Substitutions in a nanobody designed against a GRAM domain-containing protein

The target is a GRAM domain-containing protein from Eubacteriales, possibly a single domain of it: MKKNLFIVSFCYHGLLGGDIIADDNAITYKTGKLTIPANLRNLEMKYTDIAGITEDRALFLPAVTIHMRSGESYKFVVFFARKRFCELLRSHGVM

The starting nanobody and first template, numbered sequentially like the target, is: QVQLQESGGGLVQAGDSLRLSCTTSGSTLGIIAMGWFRQAPGEEREFGASITTRGETDYADSVKGRFTISRDNAKNTVYLQMNSLKAEDTAVYYCAAFQFFSSGDLDEAHYWGQGTQVTVSS

The predicted pose of the binder on its target:
Amino acid sequence: MKKNLFIVSFCYHGLLGGDIIADDNAITYKTGKLTIPANLRNLEMKYTDIAGITEDRALFLPAVTIHMRSGESYKFVVFFARKRFCELLRSHGVM
Amino acid sequence: QVQLQESGGGLVQAGDSLRLSCTTSGSTLGIIAMGWFRQAPGEEREFGASITTRGETDYADSVKGRFTISRDNAKNTVYLQMNSLKAEDTAVYYCAAFQFFSSGDLDEAHYWGQGTQVTVSS
Repeated sequence: MKKNLFIVSFCYHGLLGGDIIADDNAITYKTGKLTIPANLRNLEMKYTDIAGITEDRALFLPAVTIHMRSGESYKFVVFFARKRFCELLRSHGVM
Repeated sequence: QVQLQESGGGLVQAGDSLRLSCTTSGSTLGIIAMGWFRQAPGEEREFGASITTRGETDYADSVKGRFTISRDNAKNTVYLQMNSLKAEDTAVYYCAAFQFFSSGDLDEAHYWGQGTQVTVSS
């Protein structure tokens, strides 16, 4: 089990399944779907660029919205271990 | 292509317990989470409880501590054990399932059952 990998769906005109991988500097969303713009198929979110996070639900699914300092927000369903995902972000100074 | 069949609803008295069941069938590959919603007359459908294929659960504050969602070993059935029922729990209870796909052309989808009525008289 990879502690830094999270199975997610990106909320972008529907739900787009993929994963988020966390490293020391950023979380990065990646998807194998080809029907989404290329710049969103590999979306890097550096911790220093994140203003905060909000926990919510998408339907019955646990979700986290990443609020960027640029003003953009990205919502992800985090299917497993949402608490651990949020704790990882907080350990890097997010929120 | 996924069919959900709820059962176990009925008329009970306040303080009673009731167990709902939901069985999945059809094209079940990719089902990653299931849950229960409820809808009282004139209200919007509201979240009750959810469970993932790894056994992680979540609950609405209004039912936490009284309701328990679980899965059986076959992974085709989820249950909602409802204890200490109150009149405010009166609703149609809907089972939901979510299919996850991370590549290809298949769309992620969610499915609803037809619902089962739970009525709690005081």

Every structure and binding outcome here is a computed prediction, not a measurement.

Should E108F be considered a gain-of-binding mutant? The binder's Glu108, in CDR3, lies against target Leu15 and hydrogen-bonds to Ser9 and the Gly17 backbone. No, it is predicted to lose binding heavily, and no reliable complex emerges. Phenylalanine cannot make those hydrogen bonds, which probably anchor the loop.

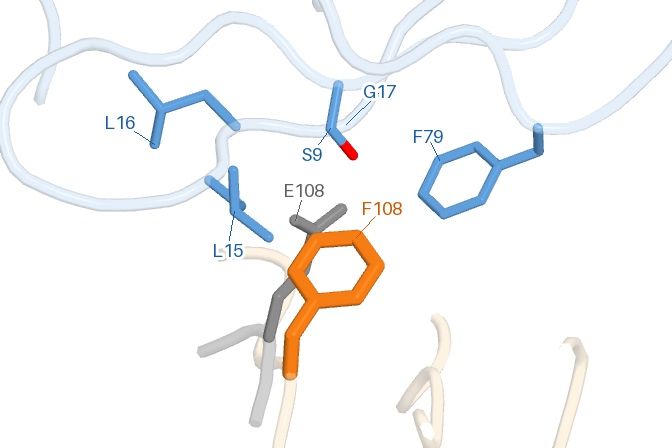
E108F near target Ser9, Leu15 and Gly17, with the old side chain gray, the new one orange and target residues blue. Dashes in these pictures mark polar contacts in a single prediction; only those that persist from model to model count as bonds in the text.

What is the net effect of combining T52L, D58Y, A96W and F98W? In CDR2, Thr52 touches target Phe80 and Asp58 forms a salt bridge with Arg57. In CDR3, Ala96 meets target Phe60, while Phe98 sits among Leu15, Phe60, Leu61 and Phe79. The prediction is a large loss, with no dependable binding position. Crowding by the tryptophans or loss of the salt bridge could be responsible.

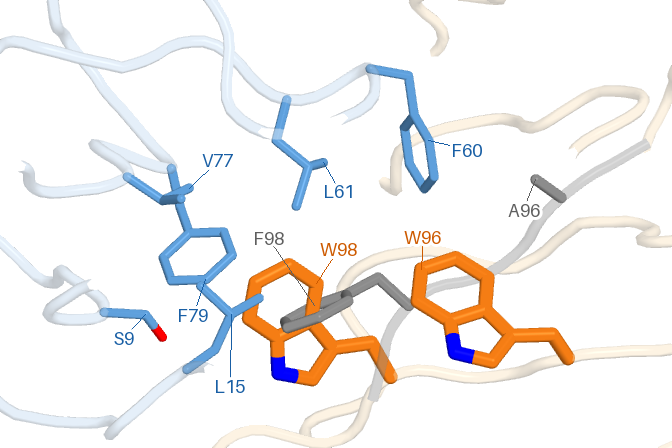
F98W and A96W near target Leu15, Phe60, Leu61 and Phe79.

Is I32V a help, a hindrance or neither? Ile32, in CDR1, rests on target Phe79 and Phe80. It is a predicted hindrance. Val32 reaches only Phe79, and although contacts also shift elsewhere, the missing carbon seems needed to span both rings.

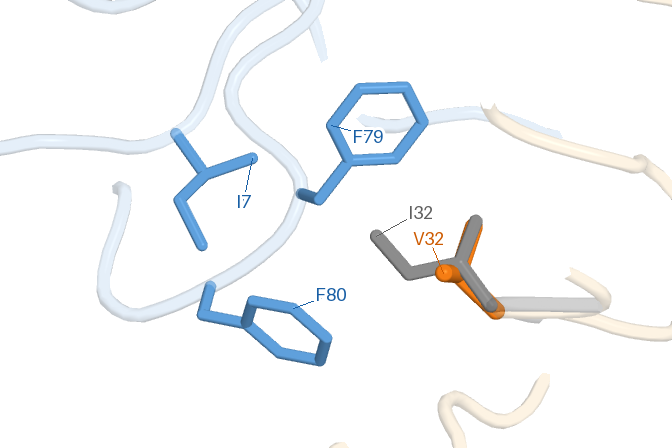
I32V beside target Phe79 and Phe80.

How would you characterise A33I? Ala33, also in CDR1, only grazes target Phe60 and Leu61. The effect is favourable: predicted binding improves, and this mutant becomes the template. Ile33 presses against Phe60, Leu61 and Phe79, apparently filling hydrophobic space that alanine leaves empty. Binder His110 also gains target Phe60, while Trp112 leaves Leu59.

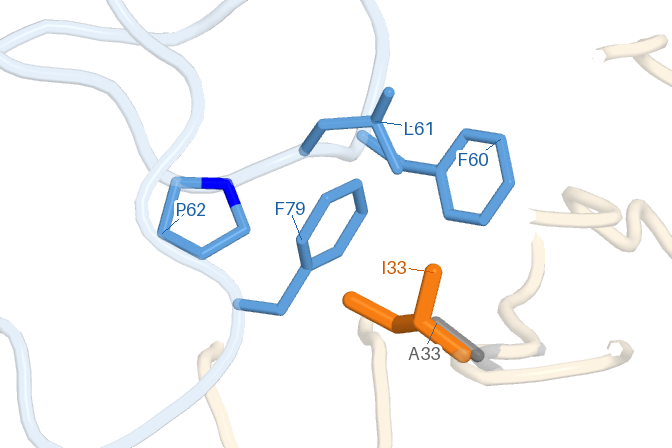
A33I among target Phe60, Leu61, Pro62 and Phe79.

Does F101G count as a gain-of-binding mutant? Phe101, in CDR3, makes only glancing contact with target Gly17 and Lys33. No, it is predicted to lose binding. The Gly101 backbone hydrogen-bonds to Lys33, but binder Ser102 and Ser103 let go of target Gly32, and Ile33 loses Phe79. Glycine may make the loop too flexible to hold its neighbours in place.

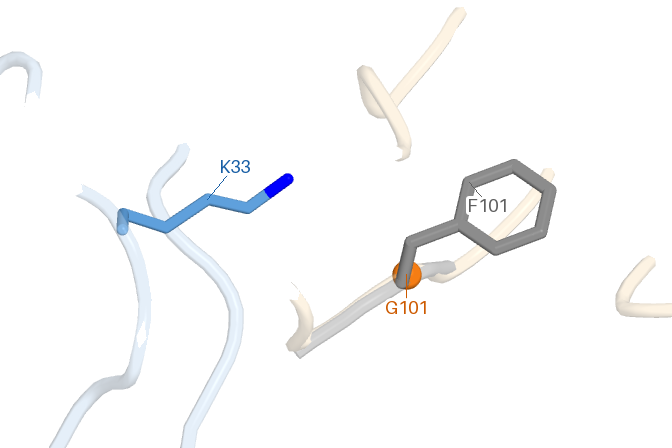
F101G beside target Lys33.

What is the net effect of R54L, F98L, F101L and H110Y together? Arg54, in CDR2, lies on target Phe80, and His110, in CDR3, on Leu59 and Phe60. Phe98 fills its hydrophobic cluster, and Phe101 skims Gly17 and Lys33. Predicted binding falls sharply, leaving no trustworthy complex. Leu98 may underfill the cluster, though the substitutions cannot be separated here.

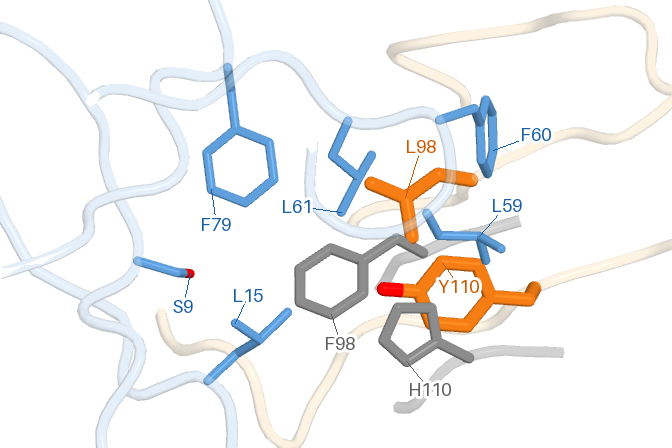
F98L and H110Y near target Leu15, Leu59, Phe60, Leu61 and Phe79.

What is your verdict on R54I, A97M, S102Q and L106E? Arg54 contacts target Phe80 and Ala97 brushes Phe60, while the backbones of Ser102 and Leu106 hydrogen-bond to Gly32 and Lys33 respectively. They are a large predicted hindrance, and the binder finds no convincing position. The longer side chains at 97 and 102 might disturb CDR3.

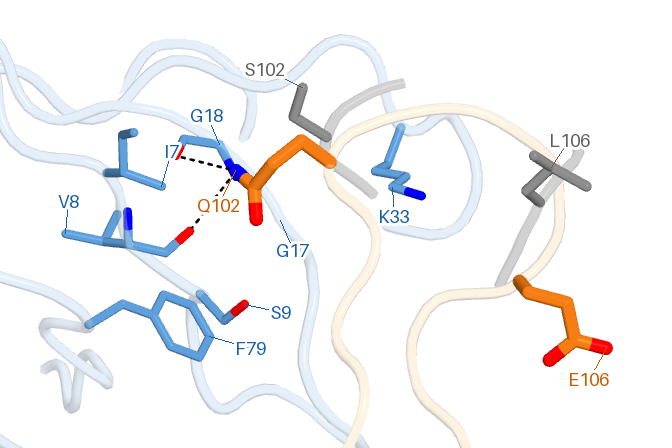
S102Q and L106E near target Gly17, Gly18 and Lys33.

How does D105S affect binding? Asp105, in CDR3, has no lasting contact with the target. It is neutral: predicted binding is about the same, and the template keeps aspartate. Ser105 makes no lasting contact either, so the charge here appears to matter little.

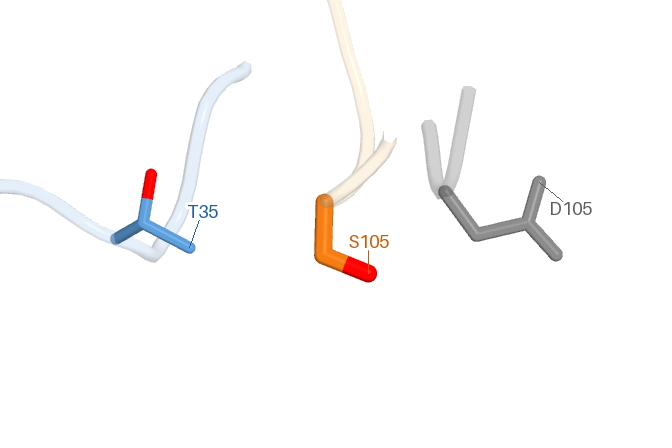
D105S with target Thr35.

Do I32P, T52V, R54H and D58N make a gain-of-binding mutant? Ile32, Thr52 and Arg54 all touch target Phe80, Ile32 also touches Phe79, and Asp58 pairs with Arg57. No, the predicted loss is large and the complex uncertain. The mutant reshapes much of the surface around Phe80 and removes the salt bridge, and either could be costly.

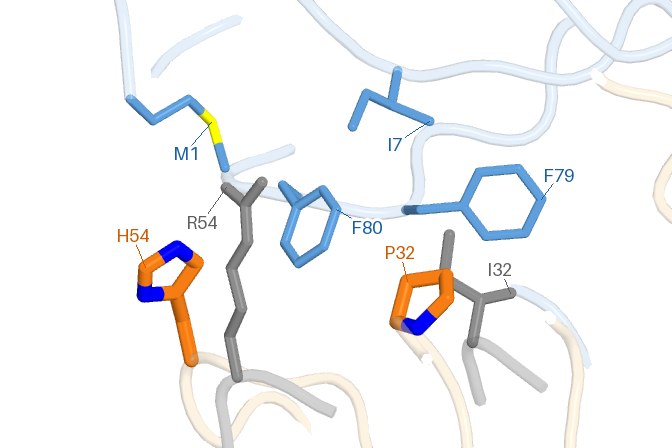
I32P and R54H near target Phe79 and Phe80.

What is the net result of I33M, T53H, F100I and D107N? Ile33 contacts target Phe60, Leu61 and Phe79, and Phe100, in CDR3, covers Ile7, Gly17 and Phe79. Thr53 and Asp107 just brush Phe80 and Lys33 respectively. The result is a large predicted loss, without a reliable pose. Positions 33 and 100 had the most packing to lose, making them plausible causes.

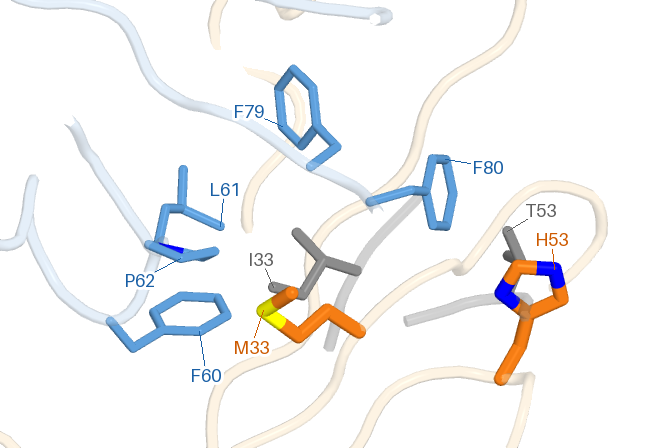
I33M and T53H near target Phe60, Leu61, Phe79 and Phe80.

Do R54F, E56L, F101D and S102N help, hinder or do neither? Arg54 and Glu56 flank target Phe80, and Glu56 hydrogen-bonds to the Ala81 backbone. Phe101 skims Gly17 and Lys33, and Ser102 bonds to Gly32. They hinder predicted binding greatly. Phe54 keeps Phe80, Asp101 gains a salt bridge and backbone hydrogen bond to Lys33, and Asn102 touches Gly17. However, Leu56 scarcely reaches Phe80, and the Ala81 and Gly32 bonds disappear, losses that may outweigh the new charge pair.

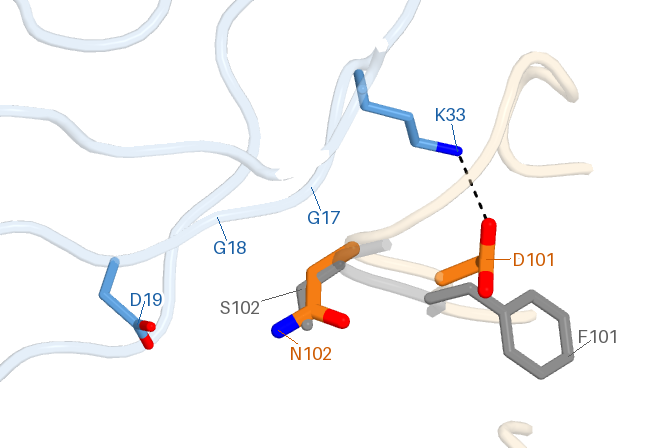
S102N and F101D near target Gly17, Gly18 and Lys33.

How would you describe the effect of A96L, F101Y, E108F and H110M? Ala96 touches target Phe60, Phe101 skims Gly17 and Lys33, Glu108 holds Leu15 and the Gly17 backbone, and His110 meets Leu59 and Phe60. It is strongly unfavourable in the prediction. Leu96 keeps Phe60, but Tyr101 has no stable contact, Phe108 keeps only Leu15, and Met110 only Leu59. Binder Phe100 also loses target Ile7, and Ser102 its bond to Gly32. E108F, damaging alone, probably contributes.

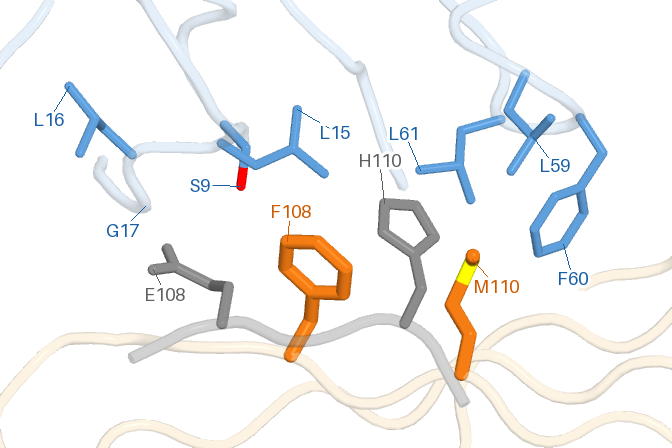
E108F and H110M near target Leu15, Gly17, Leu59 and Phe60.

Should S50I, D58Q, F98Y and F100I be considered a gain of binding? Ser50, in CDR2, touches target Phe60, Asp58 pairs with Arg57, and Phe98 and Phe100 both lean on Phe79 and nearby residues. No, predicted binding drops steeply, with no credible complex. Burying a hydroxyl at 98, removing the ring at 100 or losing the charge at 58 could each contribute.

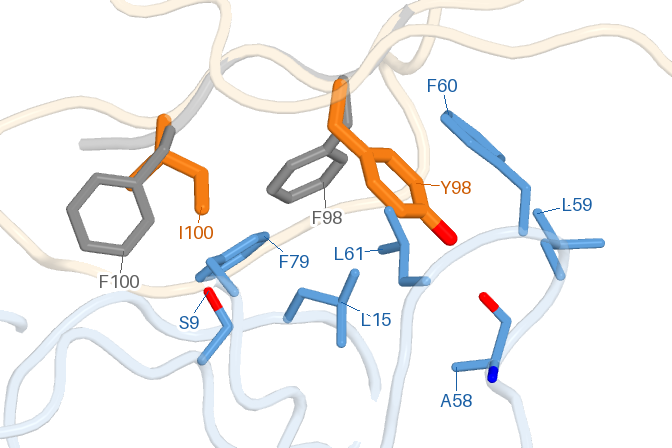
F98Y and F100I laid onto the template's pose, near target Leu15, Phe60, Leu61 and Phe79.

What is the net effect of G35S, E56Q, S102P and S103F? Gly35, in CDR1, grazes target Phe60, Glu56 engages Phe80 and Ala81, and Ser102 and Ser103 meet Gly32. A large net loss is predicted, and no pose is dependable. Proline restricts the backbone and lacks an amide hydrogen, so it may spoil the pairing with Gly32, but it is not tested alone.

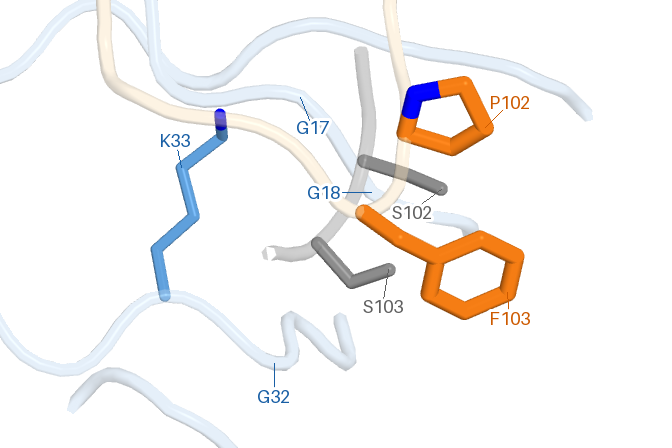
S102P and S103F near target Gly17, Gly32 and Lys33.

What is your verdict on G35V, T52N, D105S and H110Y? Gly35 grazes target Phe60, Thr52 touches Phe80, Asp105 has no steady partner, and His110 lies on Leu59 and Phe60. They are a large predicted help, and all are carried into the new template. Asn52 keeps Phe80 and hydrogen-bonds to the Phe79 backbone. Tyr110 contacts Leu59 and Leu61 and hydrogen-bonds to the Leu59 backbone. Val35 only brushes Phe60 and Leu61, and Ser105 stays free. Target Phe60 trades binder Ile33 and Ala96 for framework Arg45, while Ile33 reaches Pro62.

Adding backbone hydrogen bonds while preserving packing is a plausible explanation, but no substitution can take sole credit. D105S was neutral alone, and H110Y appeared earlier in a mutant that fared much worse.

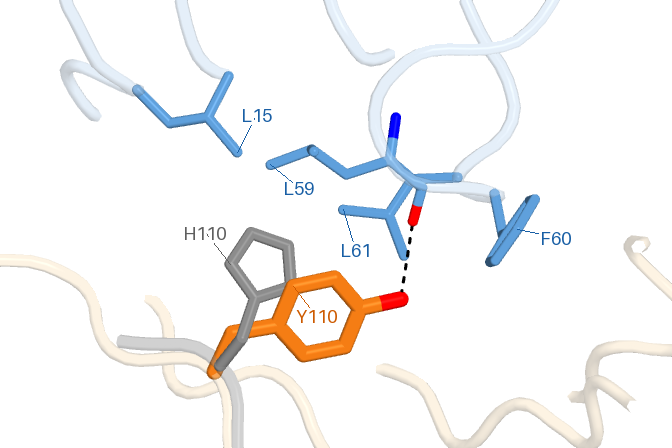
H110Y beside target Leu15, Leu59, Phe60 and Leu61.

How would you characterise D58Q, F98L, S102A and L106F together? Asp58 now pairs with target Arg57 and Arg82, and Phe98 contacts Leu15, Leu61 and Phe79. Ser102 meets Gly17 and Gly32, and the Leu106 backbone bonds to Lys33. They are strongly unfavourable for predicted binding, and the pose becomes unreliable. Losing the charge at 58 and the ring at 98 is a reasonable, though unproven, explanation.

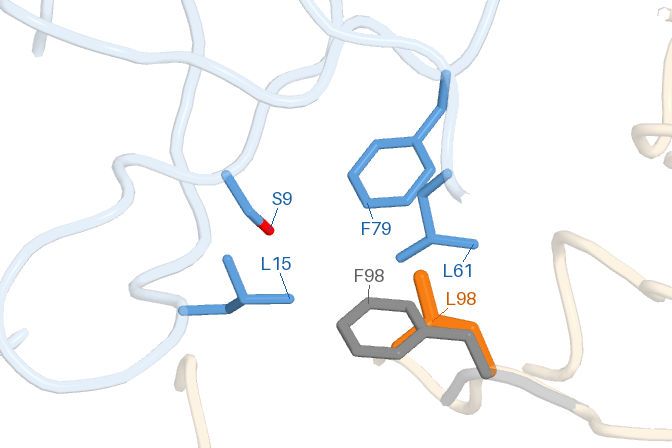
F98L laid onto the template's pose, near target Leu15, Leu61 and Phe79.

Is L106S a gain-of-binding mutant? Leu106 hydrogen-bonds to target Lys33 through its backbone. No, predicted binding is neutral, and the template is unchanged. Ser106 makes the same bond, which presumably does not need the leucine side chain.

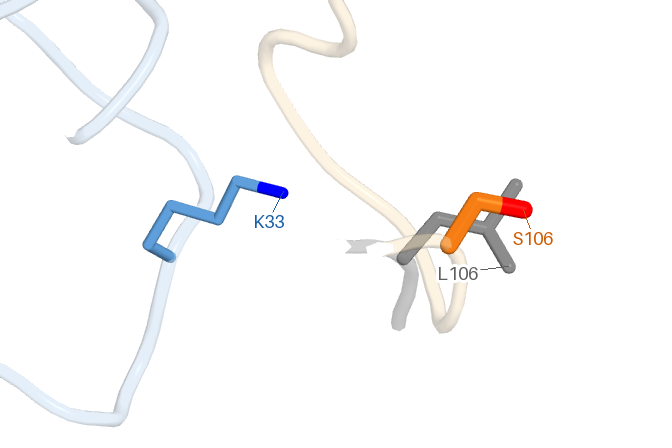
L106S beside target Lys33.

What is the net effect of R54L alone? Arg54 lies against target Phe80. No net effect is predicted, so the template keeps arginine. Leu54 touches the same ring, although binder Glu108 loses target Leu15. Arginine seems to contribute its hydrocarbon stem here more than its charge.

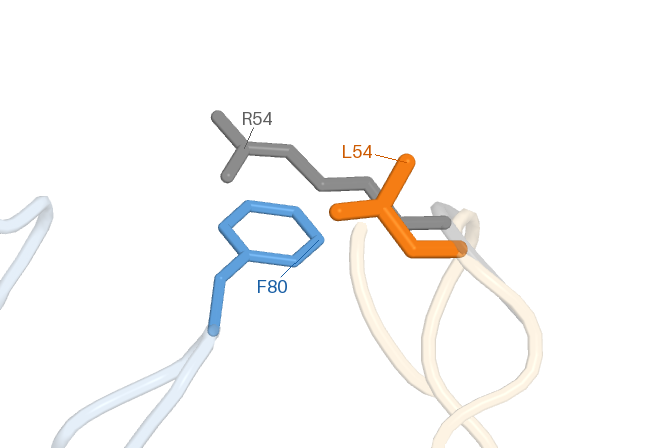
R54L beside target Phe80.

The best design carries A33I, G35V, T52N, D105S and H110Y, and has a confidently modelled interface and far better predicted binding than the start: QVQLQESGGGLVQAGDSLRLSCTTSGSTLGIIIMVWFRQAPGEEREFGASINTRGETDYADSVKGRFTISRDNAKNTVYLQMNSLKAEDTAVYYCAAFQFFSSGSLDEAYYWGQGTQVTVSS

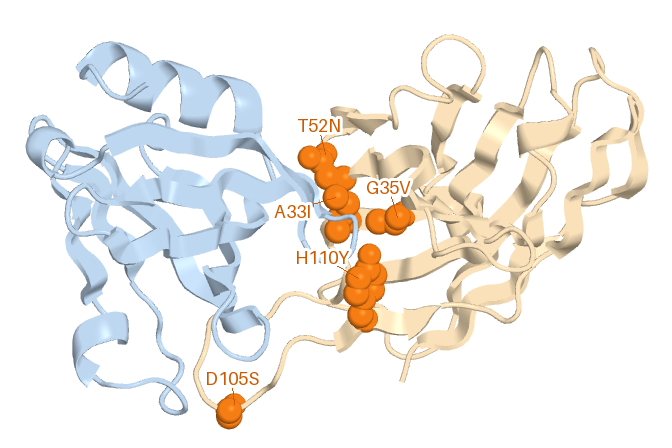
The final complex, with the target pale blue, the binder pale orange and side chains that differ from the start as orange spheres.

The predictions favour a binder that covers the target's hydrophobic surface at Leu15, Leu59 to Pro62, Phe79 and Phe80. Isoleucine beats valine at binder position 32 and alanine at 33. Phe98 and Phe100 supply aromatic packing, and framework Phe37, Arg45 and Phe47 meet target Phe60. Every mutant replacing Phe98 or Phe100 fares far worse, although always with other substitutions present.

Around that surface, the predictions favour well-placed polar groups on the binder: Glu108 for target Ser9 and Gly17, Asp58 for Arg57 and Arg82, and Glu56, Asn52 and Tyr110 for the backbones of Ala81, Phe79 and Leu59 respectively. Of these, only Glu108 is tested alone. The CDR3 backbone from 101 to 106 holds target Gly32 and Lys33, and serine is tolerated at 105 and 106, as is leucine at 54. The substitutions to avoid most clearly are phenylalanine at 108, valine at 32 and glycine at 101, and changing several established contacts at once usually costs far more predicted binding than it gains.